A tyrosine on one of the target's helices was the landmark of this site, its ring offering a broad surface for a binder to rest against. The target was an H-NS histone family protein from Allochromatium, and the binder was a 93-residue minibinder. All structures and binding outcomes here were computed, and none was measured.

Target sequence: MTDIEQKSTEDLLKEKQELEQRQKEIAEQLKKAKKNSQQEALNKILDLMNTYEIEISDIAIAEKSSKKSRIKSQSAQDTKKPKFPQPPEGKKYFNPETKKSWSGRGPIDDSIRNHPDPDSLLIDK

Starting binder: SRMMRRMMNIAIVKYQTTILNVLIEIQELIIKYVLPEKFRKEARMLLDDSLEQKNNLPTLEDTDDDDAVKAGTDYYKKLLTFTKILVLRIKNQ

Here is the predicted structure of the unmutated complex.
């Protein structure tokens, strides 16, 4: 067994440069694979939207209603239904500014849940 | 008539459930595969809200309550709008 071929400093530098080039090439291939996966996901999203007739044409209307006050995550520990007070018998909540209501069943709109004085929203059913 | 309105509410409740599940799937796809982190964060916020409110969707037992059915409709339309905007921003980046 002979290990007579000792690499010079120049040979080691060339080998290092080749390894760096290979690393760069692998990073490019990985980037392309991630981009392809994103393209596939976008295509599936568009297919879902077409299947259920979800159209993108209403974007201008939505941009003003998409404000930041919507999402407050407390999902980690308590995922059960939030306890907003049930309306009294024969009553429901109604916000006249937003025209949203809550009878005690179904999702509660944020304009009711986050209202500073929810009792003022109570009306007869 | 009340019978006709209840039958329409049954169809609406079934559609609400279907659409919410589709929107959740879209949000999950964005989180898993979409490269920019800003879009993943937005999708995660939408997903957290969607999962919380899925428990509040009207059921077939609620079809006699027009307000509950309308609340479900109002909610899914808002969520649909936000998800559409997010998808468009990702597509047009």
């Amino acid at each position: 067994m002979t290990d007579i071929e000792q690499k010079s400093t120049e040979d080691l530098l060339k080998e290092k440069q080749e390894l760096e080039q290979r690393q760069k090439e692998i990073a490019e291939q990985l980037k392309k694979a991630k981009k392809n996966s994103q393209q596939e996901a976008l295509n599936k999203i568009l297919d879902l939207m077409n299947t259920y007739e979800i159209e993108i044409s209403d974007i201008a209307i939505a941009e003003k209603s998409s404000k930041k006050s919507r999402i407050k995550s407390q999902s980690a520990q308590d995922t059960k239904k939030p306890k907003f007070p049930q309306p009294p018998e024969g009553k429901k909540y109604f916000n006249p500014e937003t025209k949203k209501s809550w009878s005690g069943r179904g999702p509660i709109d944020d304009s009711i849940r986050n209202h500073p004085d929810p009792d003022s929203l109570l009306i007869d059913k | 008539s009340r019978m006709m309105r209840r039958m329409m509410n049954i169809a609406i409740v079934k559609y609400q459930t279907t659409i919410l599940n589709v929107l959740i799937e879209i949000q999950e796809l964005i989180i898993k595969y979409v490269l920019p982190e800003k879009f993943r964060k937005e999708a995660r916020m939408l997903l957290d809200d969607s999962l919380e409110q899925k428990n509040n969707l009207p059921t077939l037992e609620d079809t006699d309550d027009d307000d509950a059915v309308k609340a479900g409709t109002d909610y899914y339309k808002k969520l649909l709008t936000f998800t559409k905007i997010l998808v468009l921003r990702i597509k047009n980046q």

At the start, the binder's first helix lay against that tyrosine, Tyr52, and the target's Lys44, Ile45 and Leu48. Its third helix reached target Ile56 and Ile59, while aspartates just ahead of that helix paired with target Arg105. Each step made replacements in the working design, the best binder up to that point.

The first step put valine in place of Leu23 and glutamate in place of Ile30 in the first helix, with valine in place of Gln53 in the second. With these applied, binding was predicted to weaken greatly. Leu23 had only grazed target Ile54, Ile30 target Ile45, and Gln53 the target's Pro107, Ile108 and Arg113. The variant had no reliable pose. A charge near nonpolar Ile45 may have been costly, but the effects could not be separated.

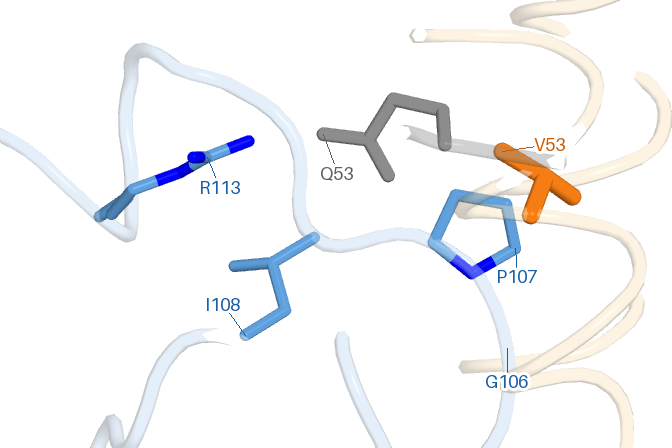
Valine (orange) in place of binder Gln53 (gray), laid onto the earlier pose, with target Gly106, Pro107, Ile108 and Arg113 in blue. Throughout, dashed lines are the polar contacts of just the one model drawn; the text goes by what most predictions agree on, which may be fewer bonds.

Valine in place of Leu29, in the first helix, lowered predicted affinity. The leucine had rested against target Lys44 and Ile45, and the variant could not be placed with confidence. Valine is shorter and less comfortable in a helix, so lost reach or a less stable backbone could have been responsible.

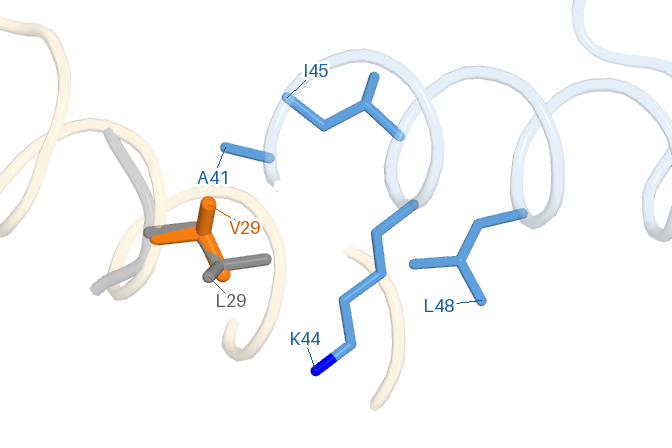
Valine in place of binder Leu29, with target Ala41, Lys44, Ile45 and Leu48.

Next to the working design, a variant with leucine in place of Ala71 was predicted to bind worse. This third-helix alanine had sat against Pro107 in a target loop. No dependable pose emerged with leucine, suggesting that the space suited a methyl group better than a large, branched side chain.

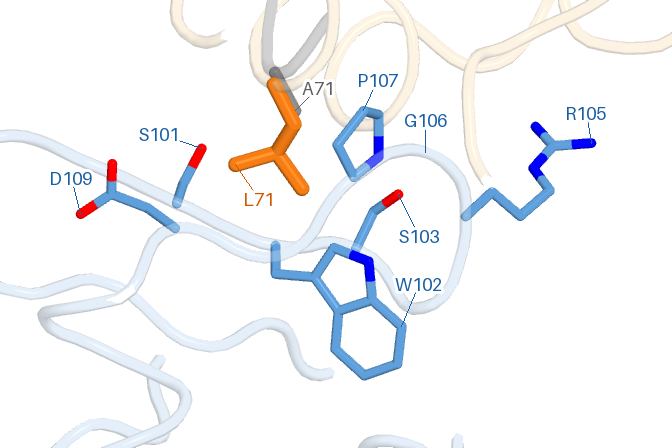
Leucine in place of binder Ala71, overlaid on the earlier pose near target Trp102, Arg105 and Pro107.

With isoleucine in place of Leu80 in the third helix, modelled binding probably weakened. The leucine had only brushed target Ile54, and the variant's position was uncertain. So faint a contact explained little, although branching next to the backbone may have suited the helix less well.

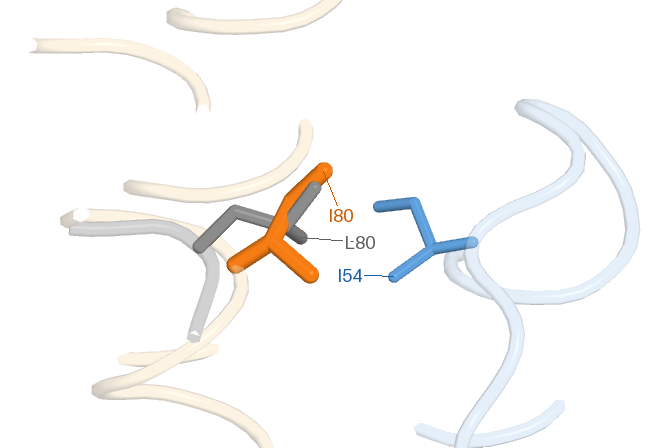
Isoleucine in place of binder Leu80, overlaid on the earlier pose beside target Ile54.

Glutamate in place of Leu29 compromised computed affinity. In principle it could have paired with target Lys44, but no convincing pose replaced the leucine's packing against that lysine and Ile45. Together with the valine result, this suggested that the position needed both reach and nonpolar character.

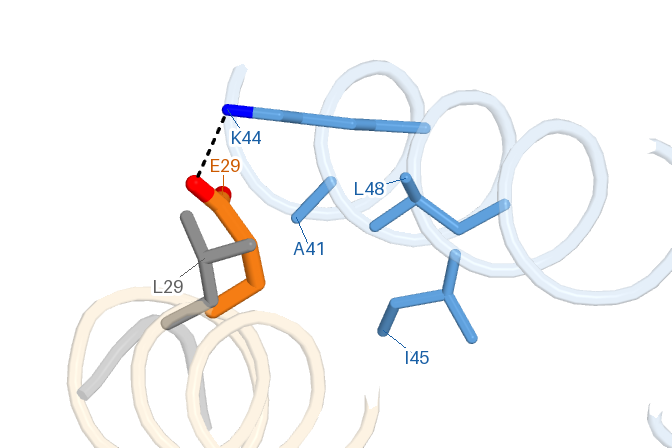
Glutamate in place of binder Leu29, with target Ala41, Lys44, Ile45 and Leu48.

Compared with the working design, a variant with isoleucine in place of the binder's Leu46 was expected to bind about equally well. Neither side chain made a lasting target contact from this second-helix position. The pose shifted and binder Asp67 stopped packing against target Ser103, at no evident cost. The replacement was not kept.

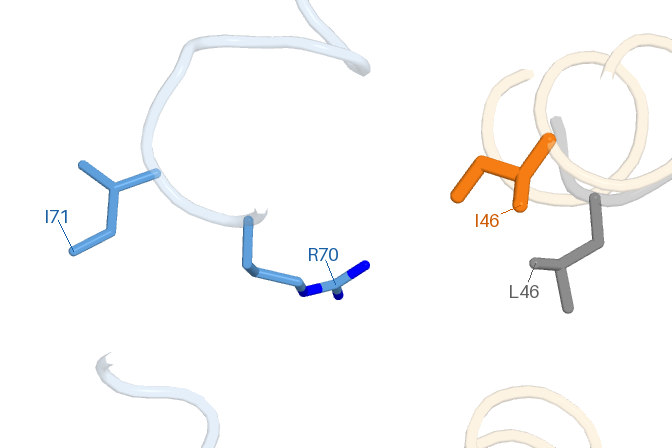
Isoleucine in place of binder Leu46, with target Arg70 and Ile71.

When serine was put in place of Asp64, the predicted hold on the target weakened. From the loop before the third helix, the aspartate had formed a salt bridge with target Arg105. The variant had no trustworthy pose, plausibly because neutral serine could not supply that attraction.

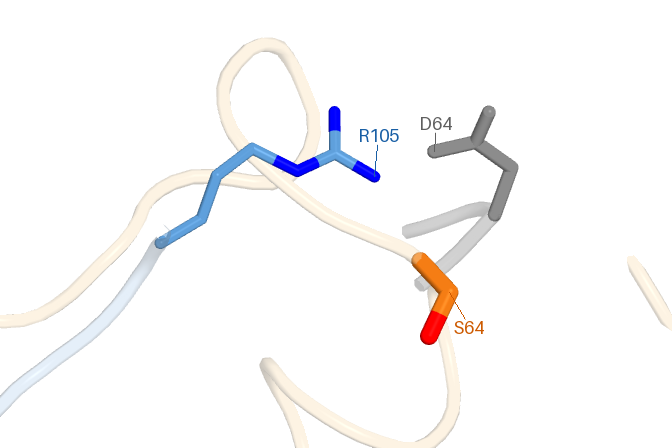
Serine in place of binder Asp64, overlaid on the earlier pose beside target Arg105.

Serine in place of Asp48, arginine in place of Ala68 and alanine in place of Val87 together reduced predicted affinity. Asp48, in the second helix, had skimmed target Ser75; in the third, Ala68 had leaned on target Arg105 and Val87 on target Ile45. The new complex was poorly defined. Repulsion between arginines and thinner nonpolar packing were both possible causes, neither tested alone.

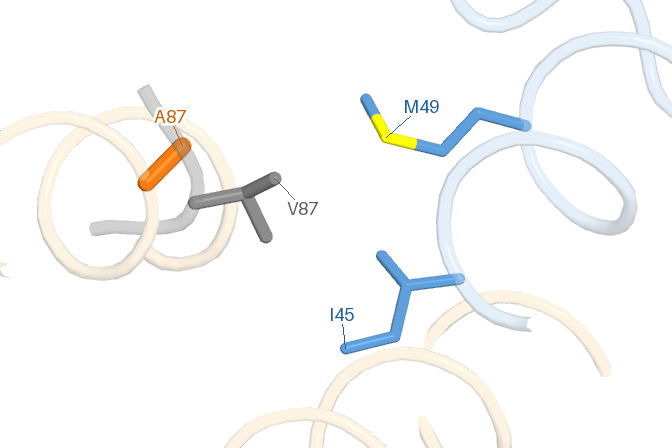
Alanine in place of binder Val87, overlaid on the earlier pose with target Ile45 and Met49.

Against the working design, a variant with tyrosine in place of Glu25 was modelled to bind worse. This first-helix glutamate had done two jobs, pairing with target Lys44 and lying against target Leu48. Tyrosine gave no reliable pose, perhaps because it removed the charge while adding a bulky ring.

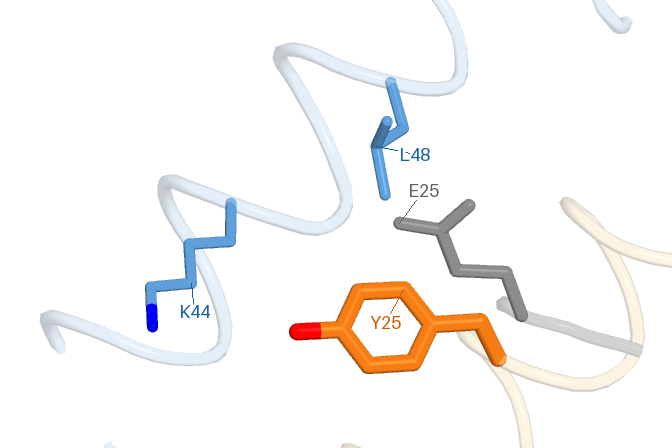
Tyrosine in place of binder Glu25, with target Lys44 and Leu48.

With tryptophan in place of Val22, valine in place of Tyr33 and isoleucine in place of Gln53, binding was expected to weaken. In the first helix, Val22 had met target Tyr52 and Tyr33 target Ala41, while Gln53 lay at the fringe of the target's Pro107 region. The variant could not be positioned reliably. Crowding at one spot or lost packing at another may have contributed, and the starting binder remained the working design.

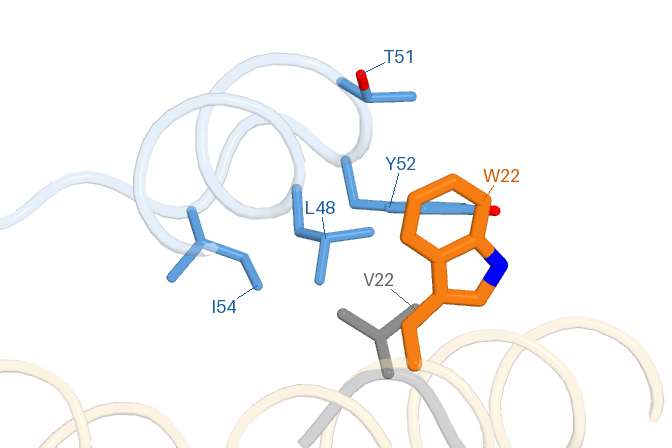
Tryptophan in place of binder Val22, overlaid on the earlier pose with target Leu48, Thr51, Tyr52 and Ile54.

Glutamine in place of Asn55, in the second helix, boosted predicted affinity and was carried forward. Neither amide held a steady target contact. Elsewhere, binder Ile26 gained packing against target Met49 and binder Lys84 against target Ile59, while binder Asp67 lost its packing with target Ser103. The benefit therefore seemed indirect, possibly reflecting glutamine's greater preference for helices.

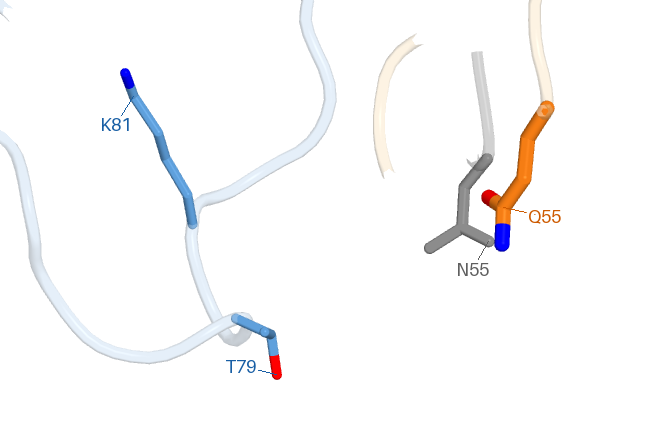
Glutamine in place of binder Asn55, with target Thr79 and Lys81.

Next to this working design, a variant with lysine in place of Ala68 was predicted to bind far better, and it was adopted. The alanine had rested on target Arg105, whereas the lysine lightly touched the target's acidic Asp109 and Asp110. The pose shifted: binder Asp49 took over from Asp62 in packing and pairing with target Arg105, and binder Glu52 gained a hydrogen bond to target Ser101. Binder Asp74 lost its salt bridge to target Lys100. Since the lysine's own contacts were faint, the gain probably owed much to this reseating of the second helix.

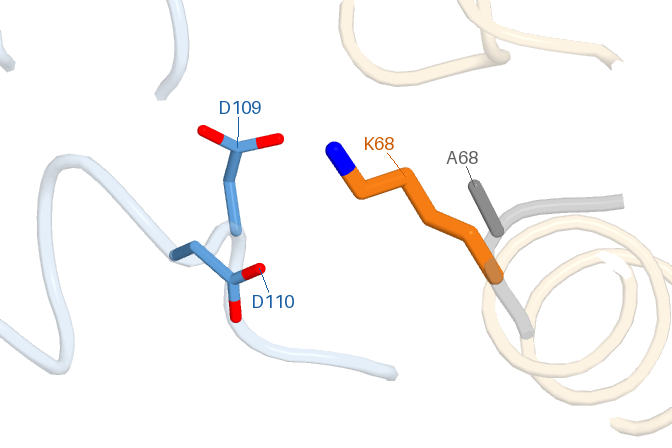
Lysine in place of binder Ala68, with the old binder laid onto the new pose near target Asp109 and Asp110.

When tyrosine was put in place of Gly72 in the third helix, computed binding weakened sharply. The glycine had just reached target Pro107, and the variant had no well-defined pose. As with the neighbouring Ala71, a large side chain probably found too little room where the helix passed the target's loop.

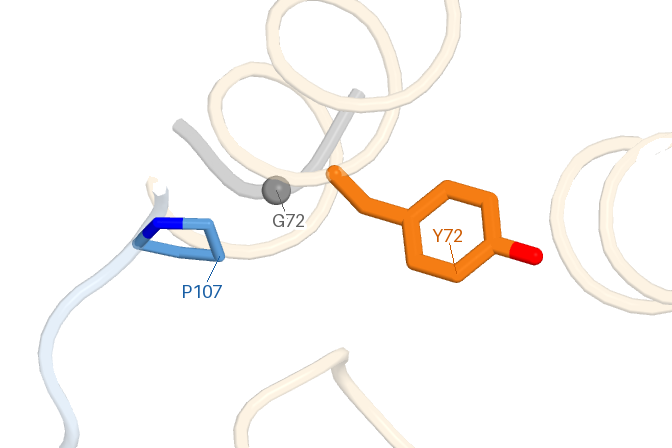
Tyrosine in place of binder Gly72, beside target Pro107.

Serine in place of Thr59, in the second helix, diminished predicted affinity. Neither residue touched the target consistently, although binder Val87 lost its packing against target Met49. The local contacts did not explain why removing one methyl group mattered.

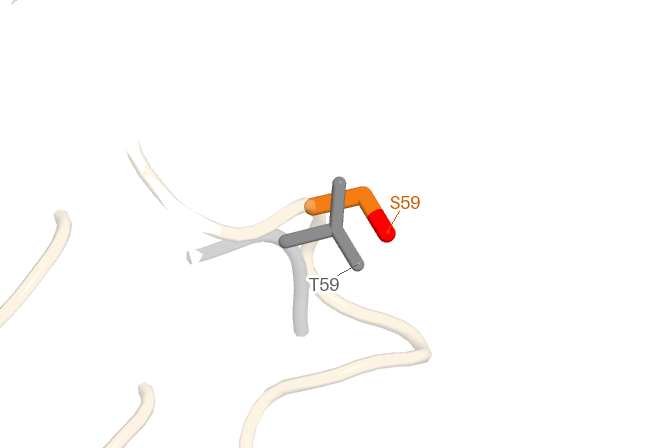
Serine in place of binder Thr59, with no target residue near enough to be drawn.

The next step combined serine in place of Thr59 with phenylalanine in place of Tyr76 and lysine in place of Phe82. Relative to the working design, this variant was predicted to bind better, and all three replacements were kept. The serine now formed a hydrogen bond to target Asp109, which threonine had lacked. Positions 76 and 82, in the third helix, had no steady target contact just before or after the change.

Elsewhere, the backbone of binder Leu35 gained a hydrogen bond to target Gln38, binder Glu52 gained one to the backbone of target Trp102, and binder Lys91 settled against target Leu46. Binder Leu57 lost its backbone bond to target Lys100, and binder Asp65 no longer sat close to the like charge of target Asp110. Serine alone had fared worse, so the gain evidently required at least one of the other replacements, though none could be credited individually.

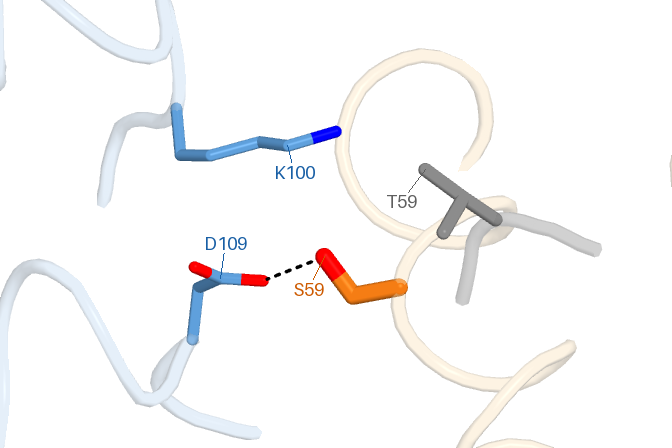
Serine in place of binder Thr59, with the old binder laid onto the new pose near target Lys100 and Asp109.

With threonine in place of Ile19, leucine in place of Val22 and phenylalanine in place of Lys84, binding was expected to weaken. Both first-helix positions still met target Tyr52, and the leucine also reached target Leu48. In the third helix, Lys84 had lain along the target's Ile54, Ile56 and Ile59 while bonding to its Glu55 backbone and pairing with its Asp58. Phenylalanine packed against target Met49, Ile54 and Ile59 but could make neither polar link, a plausible though unisolated cause. Binder Ile26, Ser59 and Leu80 also lost contacts, while binder Leu57 regained its bond to target Lys100.

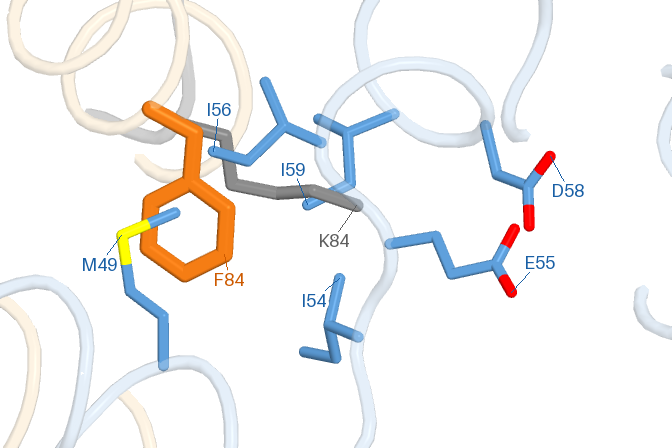
Phenylalanine in place of binder Lys84, with target Met49, Ile54, Glu55, Ile56, Asp58 and Ile59.

Tyrosine in place of the binder's Glu52 compromised modelled affinity. From the second helix, the glutamate had nestled along target Ser101, Trp102 and Ser103, hydrogen bonding to both serines and to the backbone. The new ring instead lay on target Gly106 and bonded to the backbone of target Pro107, while binder Gln55 and Asn56 lost contacts with the target's strand at Lys99 and Lys100. A carboxylate can accept several hydrogen bonds at once, and a single hydroxyl apparently could not sustain that network.

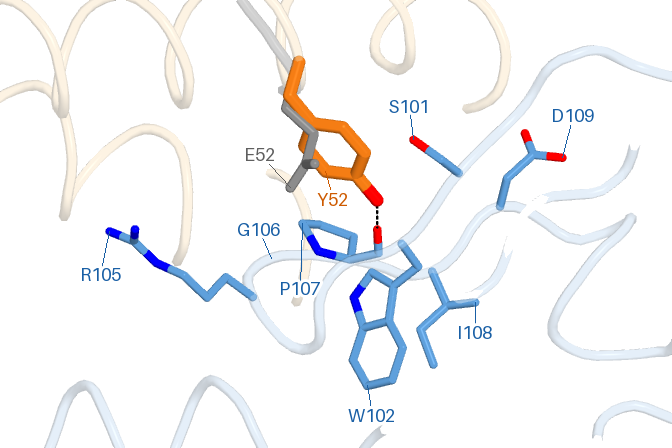
Tyrosine in place of binder Glu52, with target Ser101, Trp102, Gly106 and Pro107 among the residues drawn.

Beside the working design, a variant with leucine in place of Glu25, valine in place of Leu29 and lysine in place of Asn56 was predicted to bind far worse. Position 25 now only grazed target Leu48, and position 29 kept target Ile45 but traded Lys44 for Ala41. In the second helix, Asn56 had rested on target Lys100 and bonded to the backbone of target Ser101, whereas lysine merely brushed target Ser101 and Pro107. Binder Val87 and Leu88 gained packing against target Ile56, but binder Leu35, Ser59 and Leu80 lost contacts. The valine had been unfavorable alone, and loosening the grip on the strand may have added to the cost.

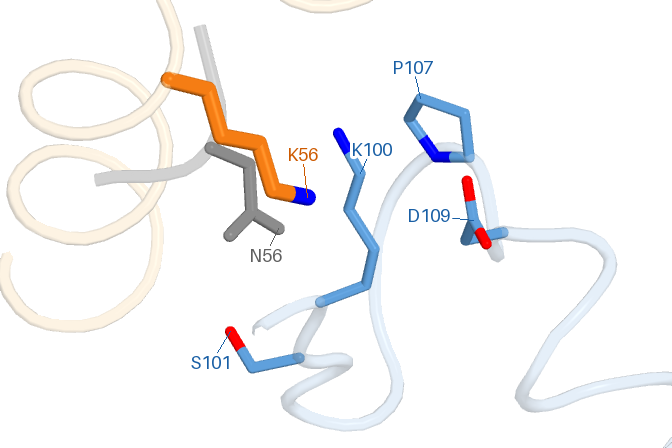
Lysine in place of binder Asn56, with target Lys100, Ser101, Pro107 and Asp109.

When lysine was put in place of Leu51, predicted binding persisted essentially unchanged. Neither residue engaged the target steadily from this second-helix position, which probably explained why a charge was tolerated. The replacement was not carried forward.

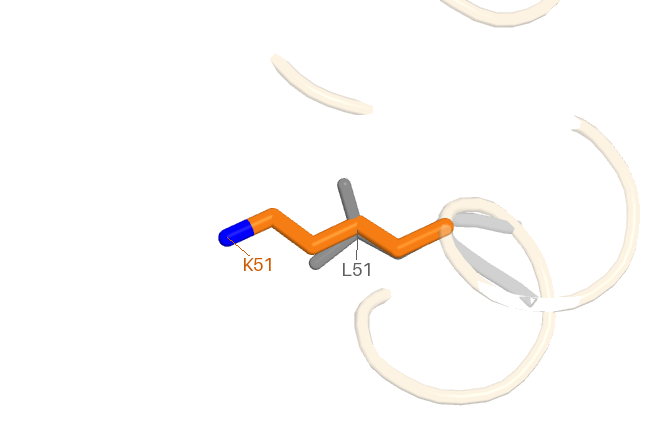
Lysine in place of binder Leu51, with no target residue near enough to be drawn.

The best design overall carried glutamine in place of Asn55, serine in place of Thr59, lysine in place of Ala68, phenylalanine in place of Tyr76 and lysine in place of Phe82. It was predicted to bind far better than the starting binder, and its interface was modelled with confidence.

Final binder: SRMMRRMMNIAIVKYQTTILNVLIEIQELIIKYVLPEKFRKEARMLLDDSLEQKQNLPSLEDTDDDDKVKAGTDYFKKLLTKTKILVLRIKNQ

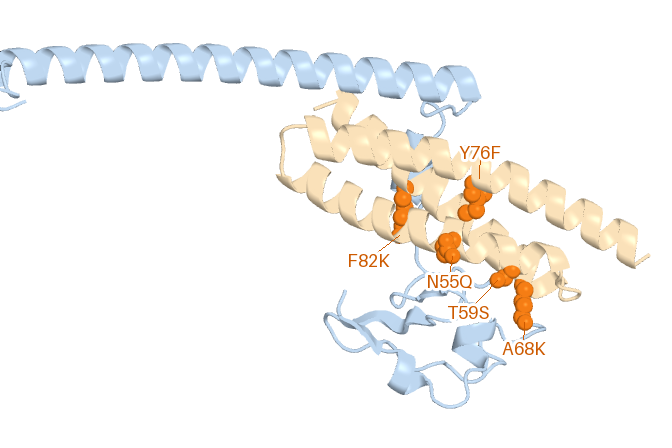
The whole final complex, with the target pale blue, the binder pale orange and the side chains that differ from the start as orange spheres.

Taken together, the predictions favored a binder that matched two kinds of surface. On the target's helical patch they favored mostly nonpolar packing: binder Thr18, Ile19 and Val22 around target Tyr52, binder Ile26 and Val87 against target Ile45 and Met49, and a full-length leucine at binder position 29 across target Lys44 and Ile45. Binder Lys84 suited the edge of this patch, with its carbon chain against isoleucines and its charged tip at target Asp58.

Along the target's strand and the loop beyond it, the predictions favored polar partners. Binder Glu52, Gln55 and Asn56 hydrogen bonded to the stretch from target Lys99 to Ser103, and binder Ser59 to target Asp109. Binder Asp49 paired with target Arg105, and binder Lys68, the replacement with the largest predicted gain, ended in a salt bridge with target Asp110.

The predictions disfavored bulk at binder positions 71 and 72 near target Pro107, a shorter or acidic residue at 29, tyrosine in place of Glu25 or Glu52 and, in the starting pose, serine in place of Asp64. Positions without steady contacts were sometimes indifferent and sometimes influential, so each replacement had to be judged across the whole modelled interface.